# Reading a Binding Site, One Substitution at a Time

Target, a bacterial DUF4437 domain-containing protein: MKRVVAHTRELEWVDGPYPGVKMKVFPSDIESGTYTILLDVPPGARLEQHDEPLNEVFYILSGTVTIEGKACTEGTYYFTPAGMSHGPFETQEGCLILVTKFSR
Starting binder, our first template: MSEKIFRIITVFDLSKGSSGASADEVVLMIAKNYGVSANEVTDILFDFLDATLERMKDEPGDPYYKFAKKARADLEEGKKYLKENGLDN

A model of the two together, with the target as the first chain:
């Protein structure tokens, strides 16, 4: 495992698994079982409820996302342990979310 | 591990872990994202999943082991679909 310093302007936006969702993948070490992505979620998007195979942290950098019926804004930290279901996630105005996934 | 390989694995892991997208759809999206062939993507992903399942073989109840096992089965089906439809270049 090695130290990483990266600014998002050095990373490229790529397509995510939902329509219109874009993401940036931060450099990491897959053997650590940890990765971090930046999600750009467009206005009107809905990400369906799903089980998380890894521990997952969401941190809302901007915008508003409704998580399981509750409106969450910039500064919200949302942790889901591996094996737990979470969602749905909805956003009317769009949002920018930092997501870290890790195993242990 | 090369940065490209890591990015391919990460996008697959995230996509299969967070959506209902089929493995063939995810493979094609990754191939487009990084300008590589679907066959290169599937080769990398099979290597990763096989290594993961071997490493975790004594943890069959682990949520990630269960995910990896299902993801590998989905990837087999996705590879077959891509080949049958001429999309596996």
């Amino acid at each position: 495992m090695k130290r990483v310093v990266a600014h998002t302007r050095e990373l490229e936006w790529v397509d995510g698994p939902y329509p219109g969702v874009k993401m940036k993948v931060f450099p990491s070490d897959i053997e650590s079982g940890t990765y971090t992505i930046l999600l750009d979620v467009p206005p009107g998007a809905r990400l369906e409820q799903h089980d998380e195979p890894l521990n997952e942290v969401f941190y809302i950098l901007s915008g508003t996302v409704t998580i399981e019926g509750k409106a969450c804004t910039e500064g919200t930290y949302y942790f889901t342990p591996a094996g737990m279901s979470h969602g749905p996630f909805e956003t009317q105005e769009g949002c920018l979310i930092l997501v870290t996934k890790f195993s242990r | 591990m090369s940065e490209k390989i890591f990015r391919i694995i990460t996008v697959f892991d995230l996509s299969k872990g967070s959506s209902g997208a089929s493995a063939d759809e995810v493979v094609l999206m990754i191939a487009k994202n990084y300008g590589v062939s679907a066959n290169e993507v599937t080769d990398i992903l099979f290597d990763f999943l096989d290594a993961t399942l071997e490493r975790m073989k004594d943890e069959p109840g682990d949520p990630y082991y269960k995910f990896a096992k299902k993801a590998r089965a989905d990837l087999e089906e996705g590879k077959k679909y891509l080949k049958e439809n001429g999309l596996d270049n």

The template is a small helical protein of 89 residues. Its helix 1 lies across a largely greasy strand surface of the target, where Leu14 meets Met23 and Ile37, Thr10 meets Val25 and Tyr35, and Phe6 reaches Ile30. Helix 2 sits on the target's loop at Val14 to Gly16, through Met29 and Asn33. Helix 4 covers Pro53 and Leu54 with Tyr64 and Phe67. Each mutant below is compared with the template current at that point.

Every gain, loss or tie described here is a computed estimate, as are the structures; nothing has been measured, and whether any of these proteins really binds is unknown.

## 1. D13N

Asp13, in helix 1, hydrogen-bonds to the target's Tyr35 and rests against it. Asparagine is nearly the same size but carries no charge. Does D13N compromise binding relative to the template?

Yes, the prediction is that it does, and the template stays as it is. Asn13 still touches Tyr35, but the hydrogen bond is gone. The likely reason is the lost negative charge, which makes for a weaker partner to a tyrosine hydroxyl.

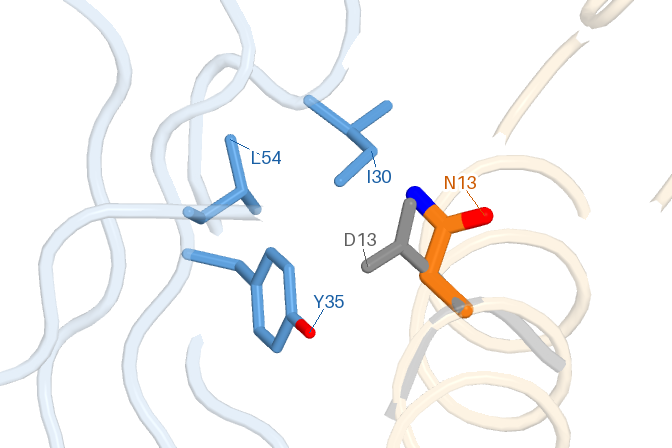
Close-up of D13N, with the old side chain in gray, the new one in orange and the target's Ile30, Tyr35 and Leu54 in blue. Each close-up shows one of several predicted models, with close polar atoms joined by dashes; the description keeps to bonds found in a majority of the models.

## 2. T10L

Thr10, one helical turn before Leu14, touches the target's Val25 and Tyr35. Leucine is larger and fully greasy. If we introduce T10L, should we expect the binder to improve?

No, a decline is expected, so Thr10 remains. Leu10 keeps both contacts and adds Met23, yet the binder's Arg7 loses Val25 and its Phe6 loses Tyr35. Perhaps the bulkier side chain crowds its neighbors.

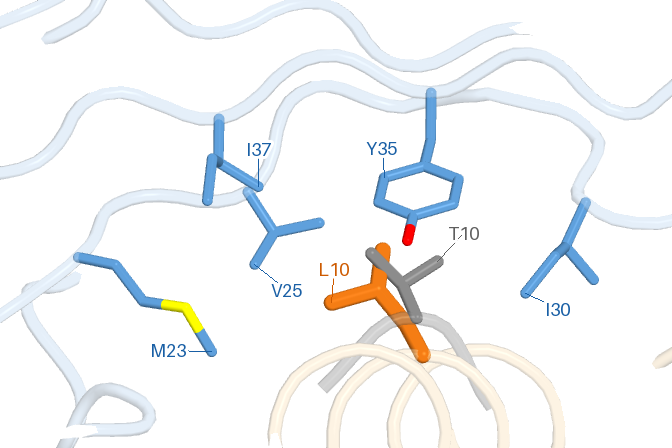
Close-up of T10L, showing the target's Met23, Val25, Ile30, Tyr35 and Ile37.

## 3. D13A

Back to Asp13 and its hydrogen bond to the target's Tyr35. Alanine removes the whole polar group, leaving a stub. What's the effect of D13A on binding to the target?

Negative, and by a large margin in the prediction; the template is unchanged. The model no longer settles on a reliable placement for this mutant, so its contacts can't be read. The result fits a need for a polar group facing Tyr35.

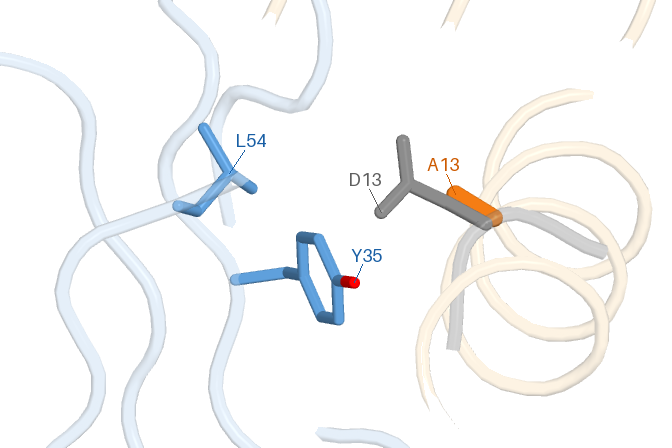
Close-up of D13A, showing the target's Tyr35 and Leu54.

## 4. F48Y

Phe48, in helix 3, rests on the target's Ile30. Tyrosine keeps the aromatic ring and adds a hydroxyl. What does F48Y do to the strength of the complex?

Nothing notable, by the model's estimate, and the template keeps Phe48. Tyr48 still covers Ile30. Elsewhere, the salt bridge between the binder's Glu59 and the target's Arg104 disappears. The retained ring probably explains the tie.

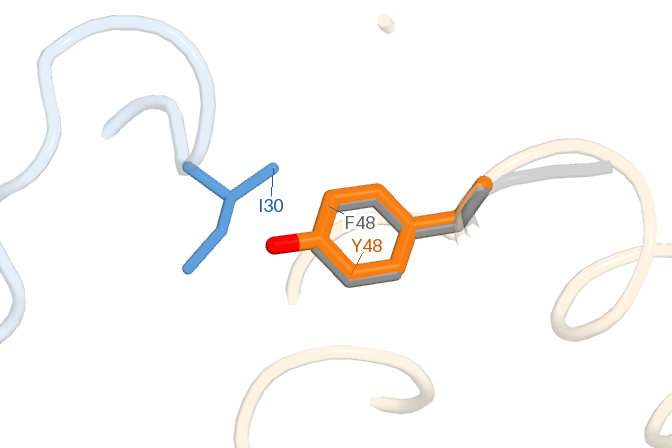
Close-up of F48Y, showing the target's Ile30.

## 5. D13Q

Asp13 can also be exchanged for glutamine, which is polar like asparagine but longer, and again uncharged. The contact at stake is the same hydrogen bond to the target's Tyr35. Does D13Q compromise binding relative to the template?

Yes, it is predicted to, and Asp13 stays. Gln13 touches Tyr35 without hydrogen-bonding to it. Phe6 picks up Val25 and Pro27 on the target, but these contacts don't make up the difference. As with asparagine, the missing charge is a plausible cause.

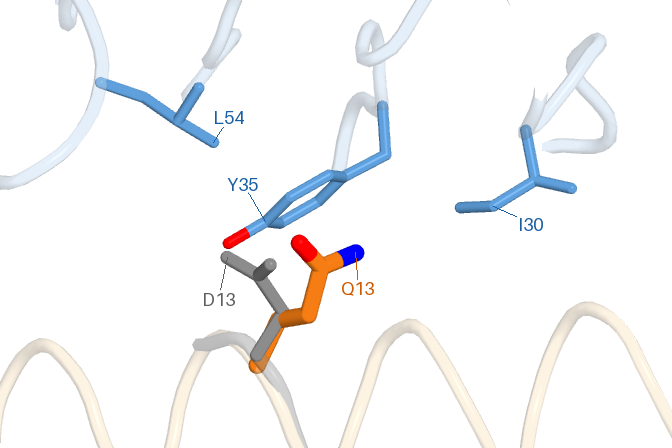
Close-up of D13Q, showing the target's Ile30, Tyr35 and Leu54.

## 6. P63H

Pro63, at the start of helix 4, lies against the target's Ala82 and Gly83. Histidine brings a larger, polar ring. If we introduce P63H, should we expect the binder to improve?

No meaningful change is expected, and the template carries on with proline. His63 touches the same two residues, while the binder's Tyr64 loses its contact with Pro53. Ala82 and Gly83 are small, and they seem to accept either ring.

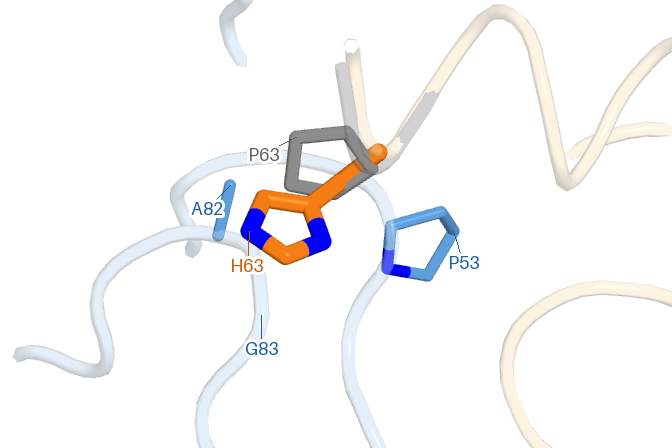
Close-up of P63H, showing the target's Pro53, Ala82 and Gly83.

## 7. L14P

Leu14 sits mid-interface in helix 1. Its side chain covers the target's Met23 and Ile37, and its backbone hydrogen-bonds to Tyr35. What's the effect of L14P on binding to the target?

Negative, with a large predicted loss, so Leu14 is kept. The modelled complex has no dependable arrangement from which to read new contacts. Proline fits poorly within a helix, so the substitution probably disturbs the very segment that lies on the strands.

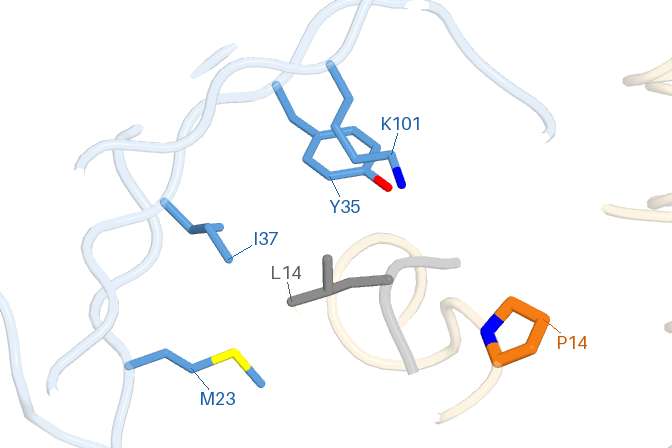
Close-up of L14P, laid onto the earlier design's pose, showing the target's Met23, Tyr35, Ile37 and Lys101.

## 8. F48I

At Phe48, which covers the target's Ile30, isoleucine stays greasy but gives up the aromatic ring. What does F48I do to the strength of the complex?

It weakens it, according to the prediction, and the template holds. Ile48 still touches Ile30, but Met1 no longer does, and Asp13 loses its hydrogen bond to Tyr35. Since tyrosine holds level here, the flat ring may matter more than greasiness alone.

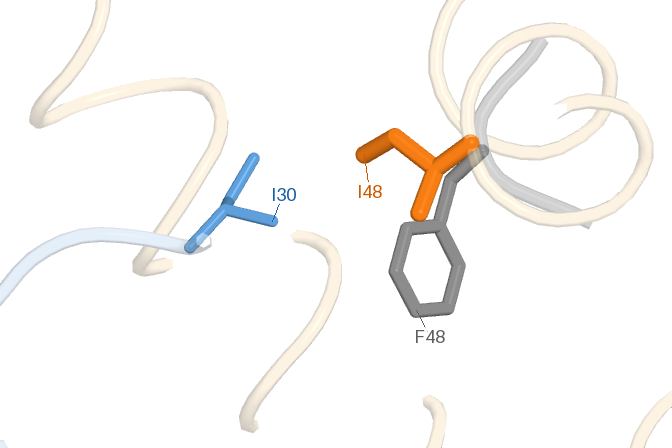
Close-up of F48I, showing the target's Ile30.

## 9. Y34V

Tyr34, in helix 2, makes only slight contact with the target's Val14 and Val25. Valine is much smaller. Does Y34V compromise binding relative to the template?

Yes, a weaker complex is predicted, and Tyr34 stays. Val34 has no lasting contact with the target, and the whole binder shifts in the model. Arg7 trades Val25 for Val14, and Phe6 loses Tyr35. Valine is probably too short to fill the space that tyrosine occupies.

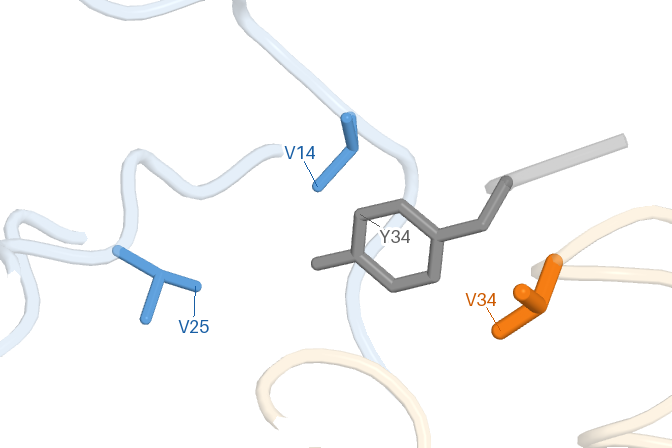
Close-up of Y34V, showing the target's Val14 and Val25.

## 10. E3L

Glu3, near the start of helix 1, touches the target's Pro27. Leucine swaps its charge for a greasy side chain. If we introduce E3L, should we expect the binder to improve?

No, the model foresees no real change, and Glu3 remains. Leu3 makes no steady contact, though Phe6 now reaches Pro27. The salt bridge from the binder's Asp62 to the target's Arg104 is lost. Position 3 seems to lie at an undemanding edge.

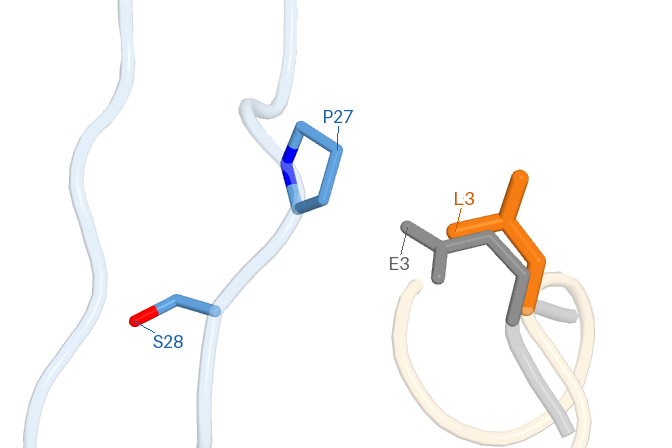
Close-up of E3L, showing the target's Pro27 and Ser28.

## 11. E3S

The same Glu3, with its contact to the target's Pro27, can also become serine, which is small and uncharged. What's the effect of E3S on binding to the target?

Neutral, as far as the computation can tell, so the template is not replaced. Ser3 has no steady contact, and the neighboring Ser2 takes over at Pro27. With leucine and serine both level, neither charge nor size appears to count for much here.

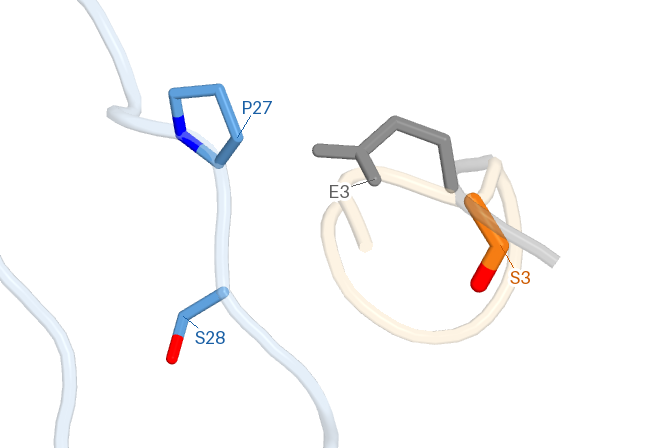
Close-up of E3S, showing the target's Pro27 and Ser28.

## 12. G20P

Gly20, in the loop after helix 1, has no steady contact with the target. Proline is stiffer and offers a greasy surface. What does G20P do to the strength of the complex?

It strengthens it, the model predicts, and G20P becomes part of the template. Pro20 now rests on the target's Tyr18, and the adjacent Ser19 reaches Pro17. Contact between a proline ring and an aromatic one is a likely source of the gain, even though Glu3 loses Pro27 and Asp62 loses Arg104.

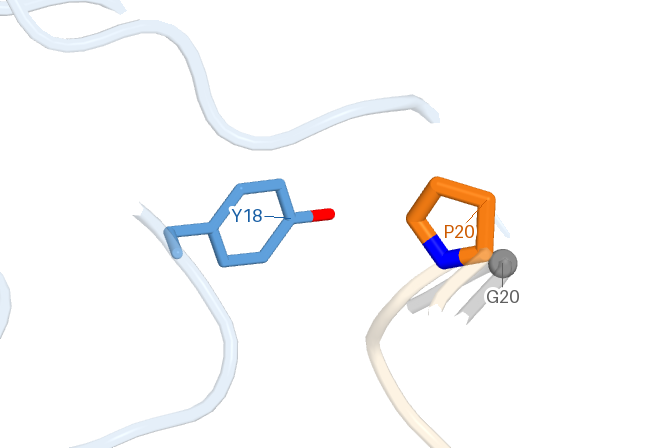
Close-up of G20P, showing the target's Tyr18.

## 13. P20D

The template now has Pro20 on the target's Tyr18. Aspartate replaces that ring with a short, charged side chain. Does P20D compromise binding relative to the template?

Yes, that is the expected result, and Pro20 stays. Asp20 loses Tyr18 and finds no steady contact. Ser18 gains a hydrogen bond to the target's Lys101, but it does not compensate. A charged group is probably a poor match for Tyr18's ring.

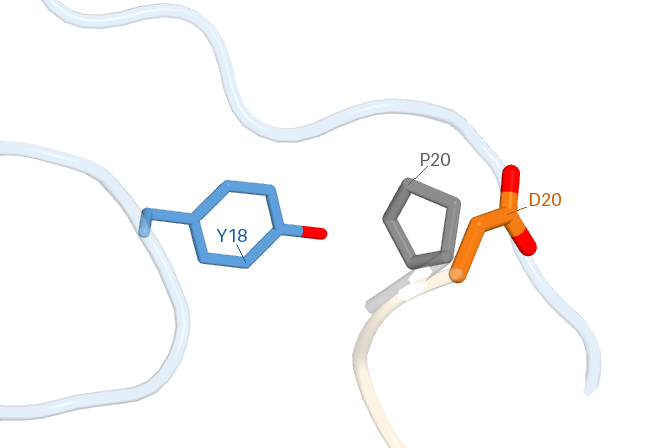
Close-up of P20D, showing the target's Tyr18.

## 14. L14W

Leu14 still covers the target's Met23 and Ile37, with its backbone bonded to Tyr35. Tryptophan is far larger, and its ring system includes one polar group. If we introduce L14W, should we expect the binder to improve?

Yes, improvement is expected, and Trp14 joins Pro20 in the template. It keeps the earlier contacts and extends to Pro17, Leu39, Lys101 and the side of Tyr35, with a hydrogen bond to Glu56. The broad greasy surface it covers is the likeliest reason.

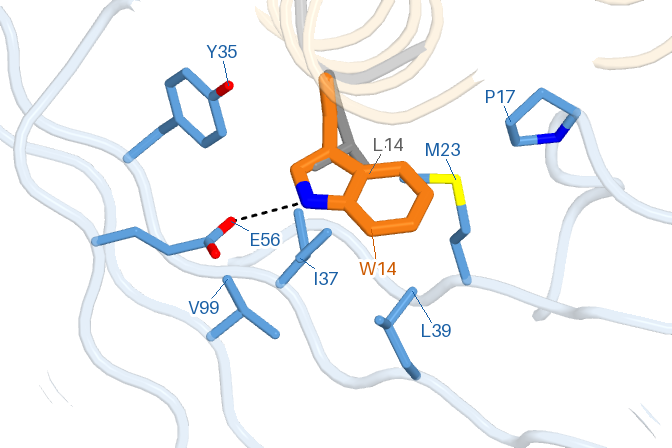
Close-up of L14W, showing the target's Pro17, Met23, Tyr35, Ile37, Leu39, Glu56 and Val99.

## 15. S37A

Ser37 lies in a loop of the binder and has no steady contact with the target. Alanine removes its hydroxyl. What's the effect of S37A on binding to the target?

Neutral, on the model's estimate, and Ser37 remains. Ala37 touches nothing on the target either, which is reason enough to expect little from a change this small.

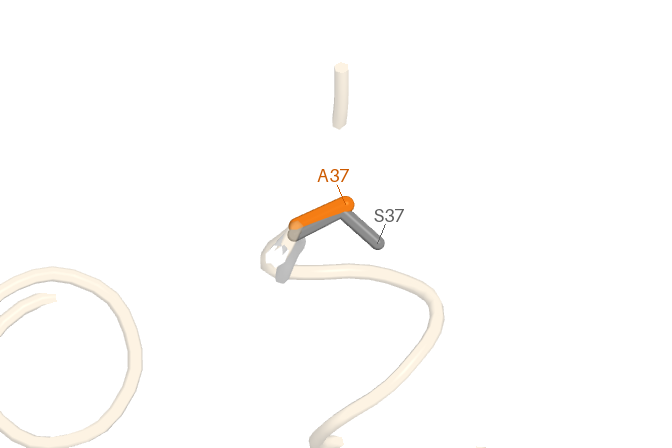
Close-up of S37A, where no target residue is close enough to be drawn.

## 16. F6M

Phe6, in helix 1, touches the target's Val25, Ser28, Ile30 and Tyr35. Methionine is also greasy, but slimmer and more flexible. What does F6M do to the strength of the complex?

It is predicted to strengthen it, so Met6 enters the template. Met6 itself touches less, only Pro27 and Ile30. Nearby, though, Arg7's side chain hydrogen-bonds to the backbone of Val25, and Met1 reaches Glu31. Perhaps the slimmer residue gives these neighbors room.

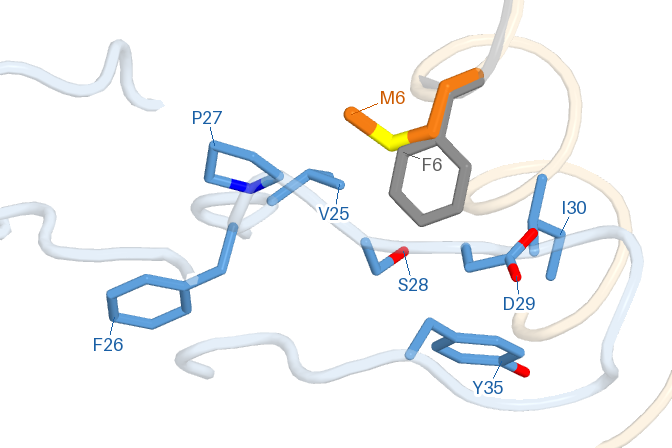
Close-up of F6M, showing the target's Val25, Phe26, Pro27, Ser28, Asp29, Ile30 and Tyr35.

## The final design

The last template is the best overall. It carries G20P, L14W and F6M, and is predicted to bind far better than the starting binder.

Final binder: MSEKIMRIITVFDWSKGSSPASADEVVLMIAKNYGVSANEVTDILFDFLDATLERMKDEPGDPYYKFAKKARADLEEGKKYLKENGLDN

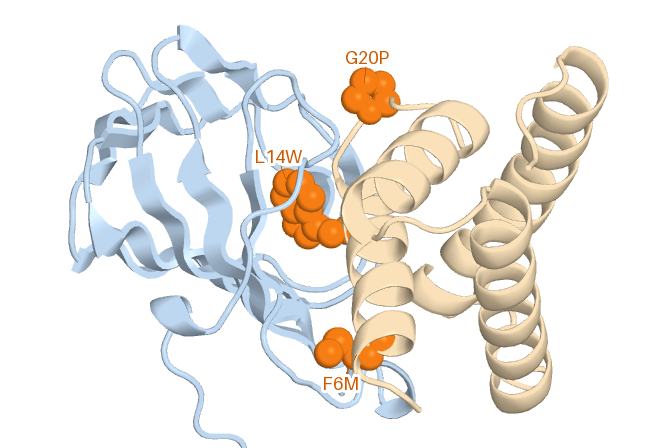
The whole final complex, with the target in pale blue, the binder in pale orange and the side chains that differ from the start as orange spheres.

## What this target wants from a binder

The predictions favor a helix 1 that is greasy where it crosses the strands and has one acid in the right place. Position 14 carries the center: a broad aromatic does better than leucine over Met23, Ile37 and Leu39, and proline should be avoided. Position 13 wants aspartate facing Tyr35, since asparagine, glutamine and alanine all fall short. At position 10, threonine is preferred to the bulkier leucine. At position 6, methionine beats phenylalanine, though this was seen only with Trp14 and Pro20 already present.

Around that core, position 20 favors proline against Tyr18, over both glycine and aspartate. Position 48 wants an aromatic ring on Ile30, and position 34 prefers tyrosine to valine. Positions 3, 37 and 63 tolerate the changes tried, so they offer freedom more than gain. The salt bridges to Arg104 come and go without tracking the predicted outcome, and seem a weak basis for design.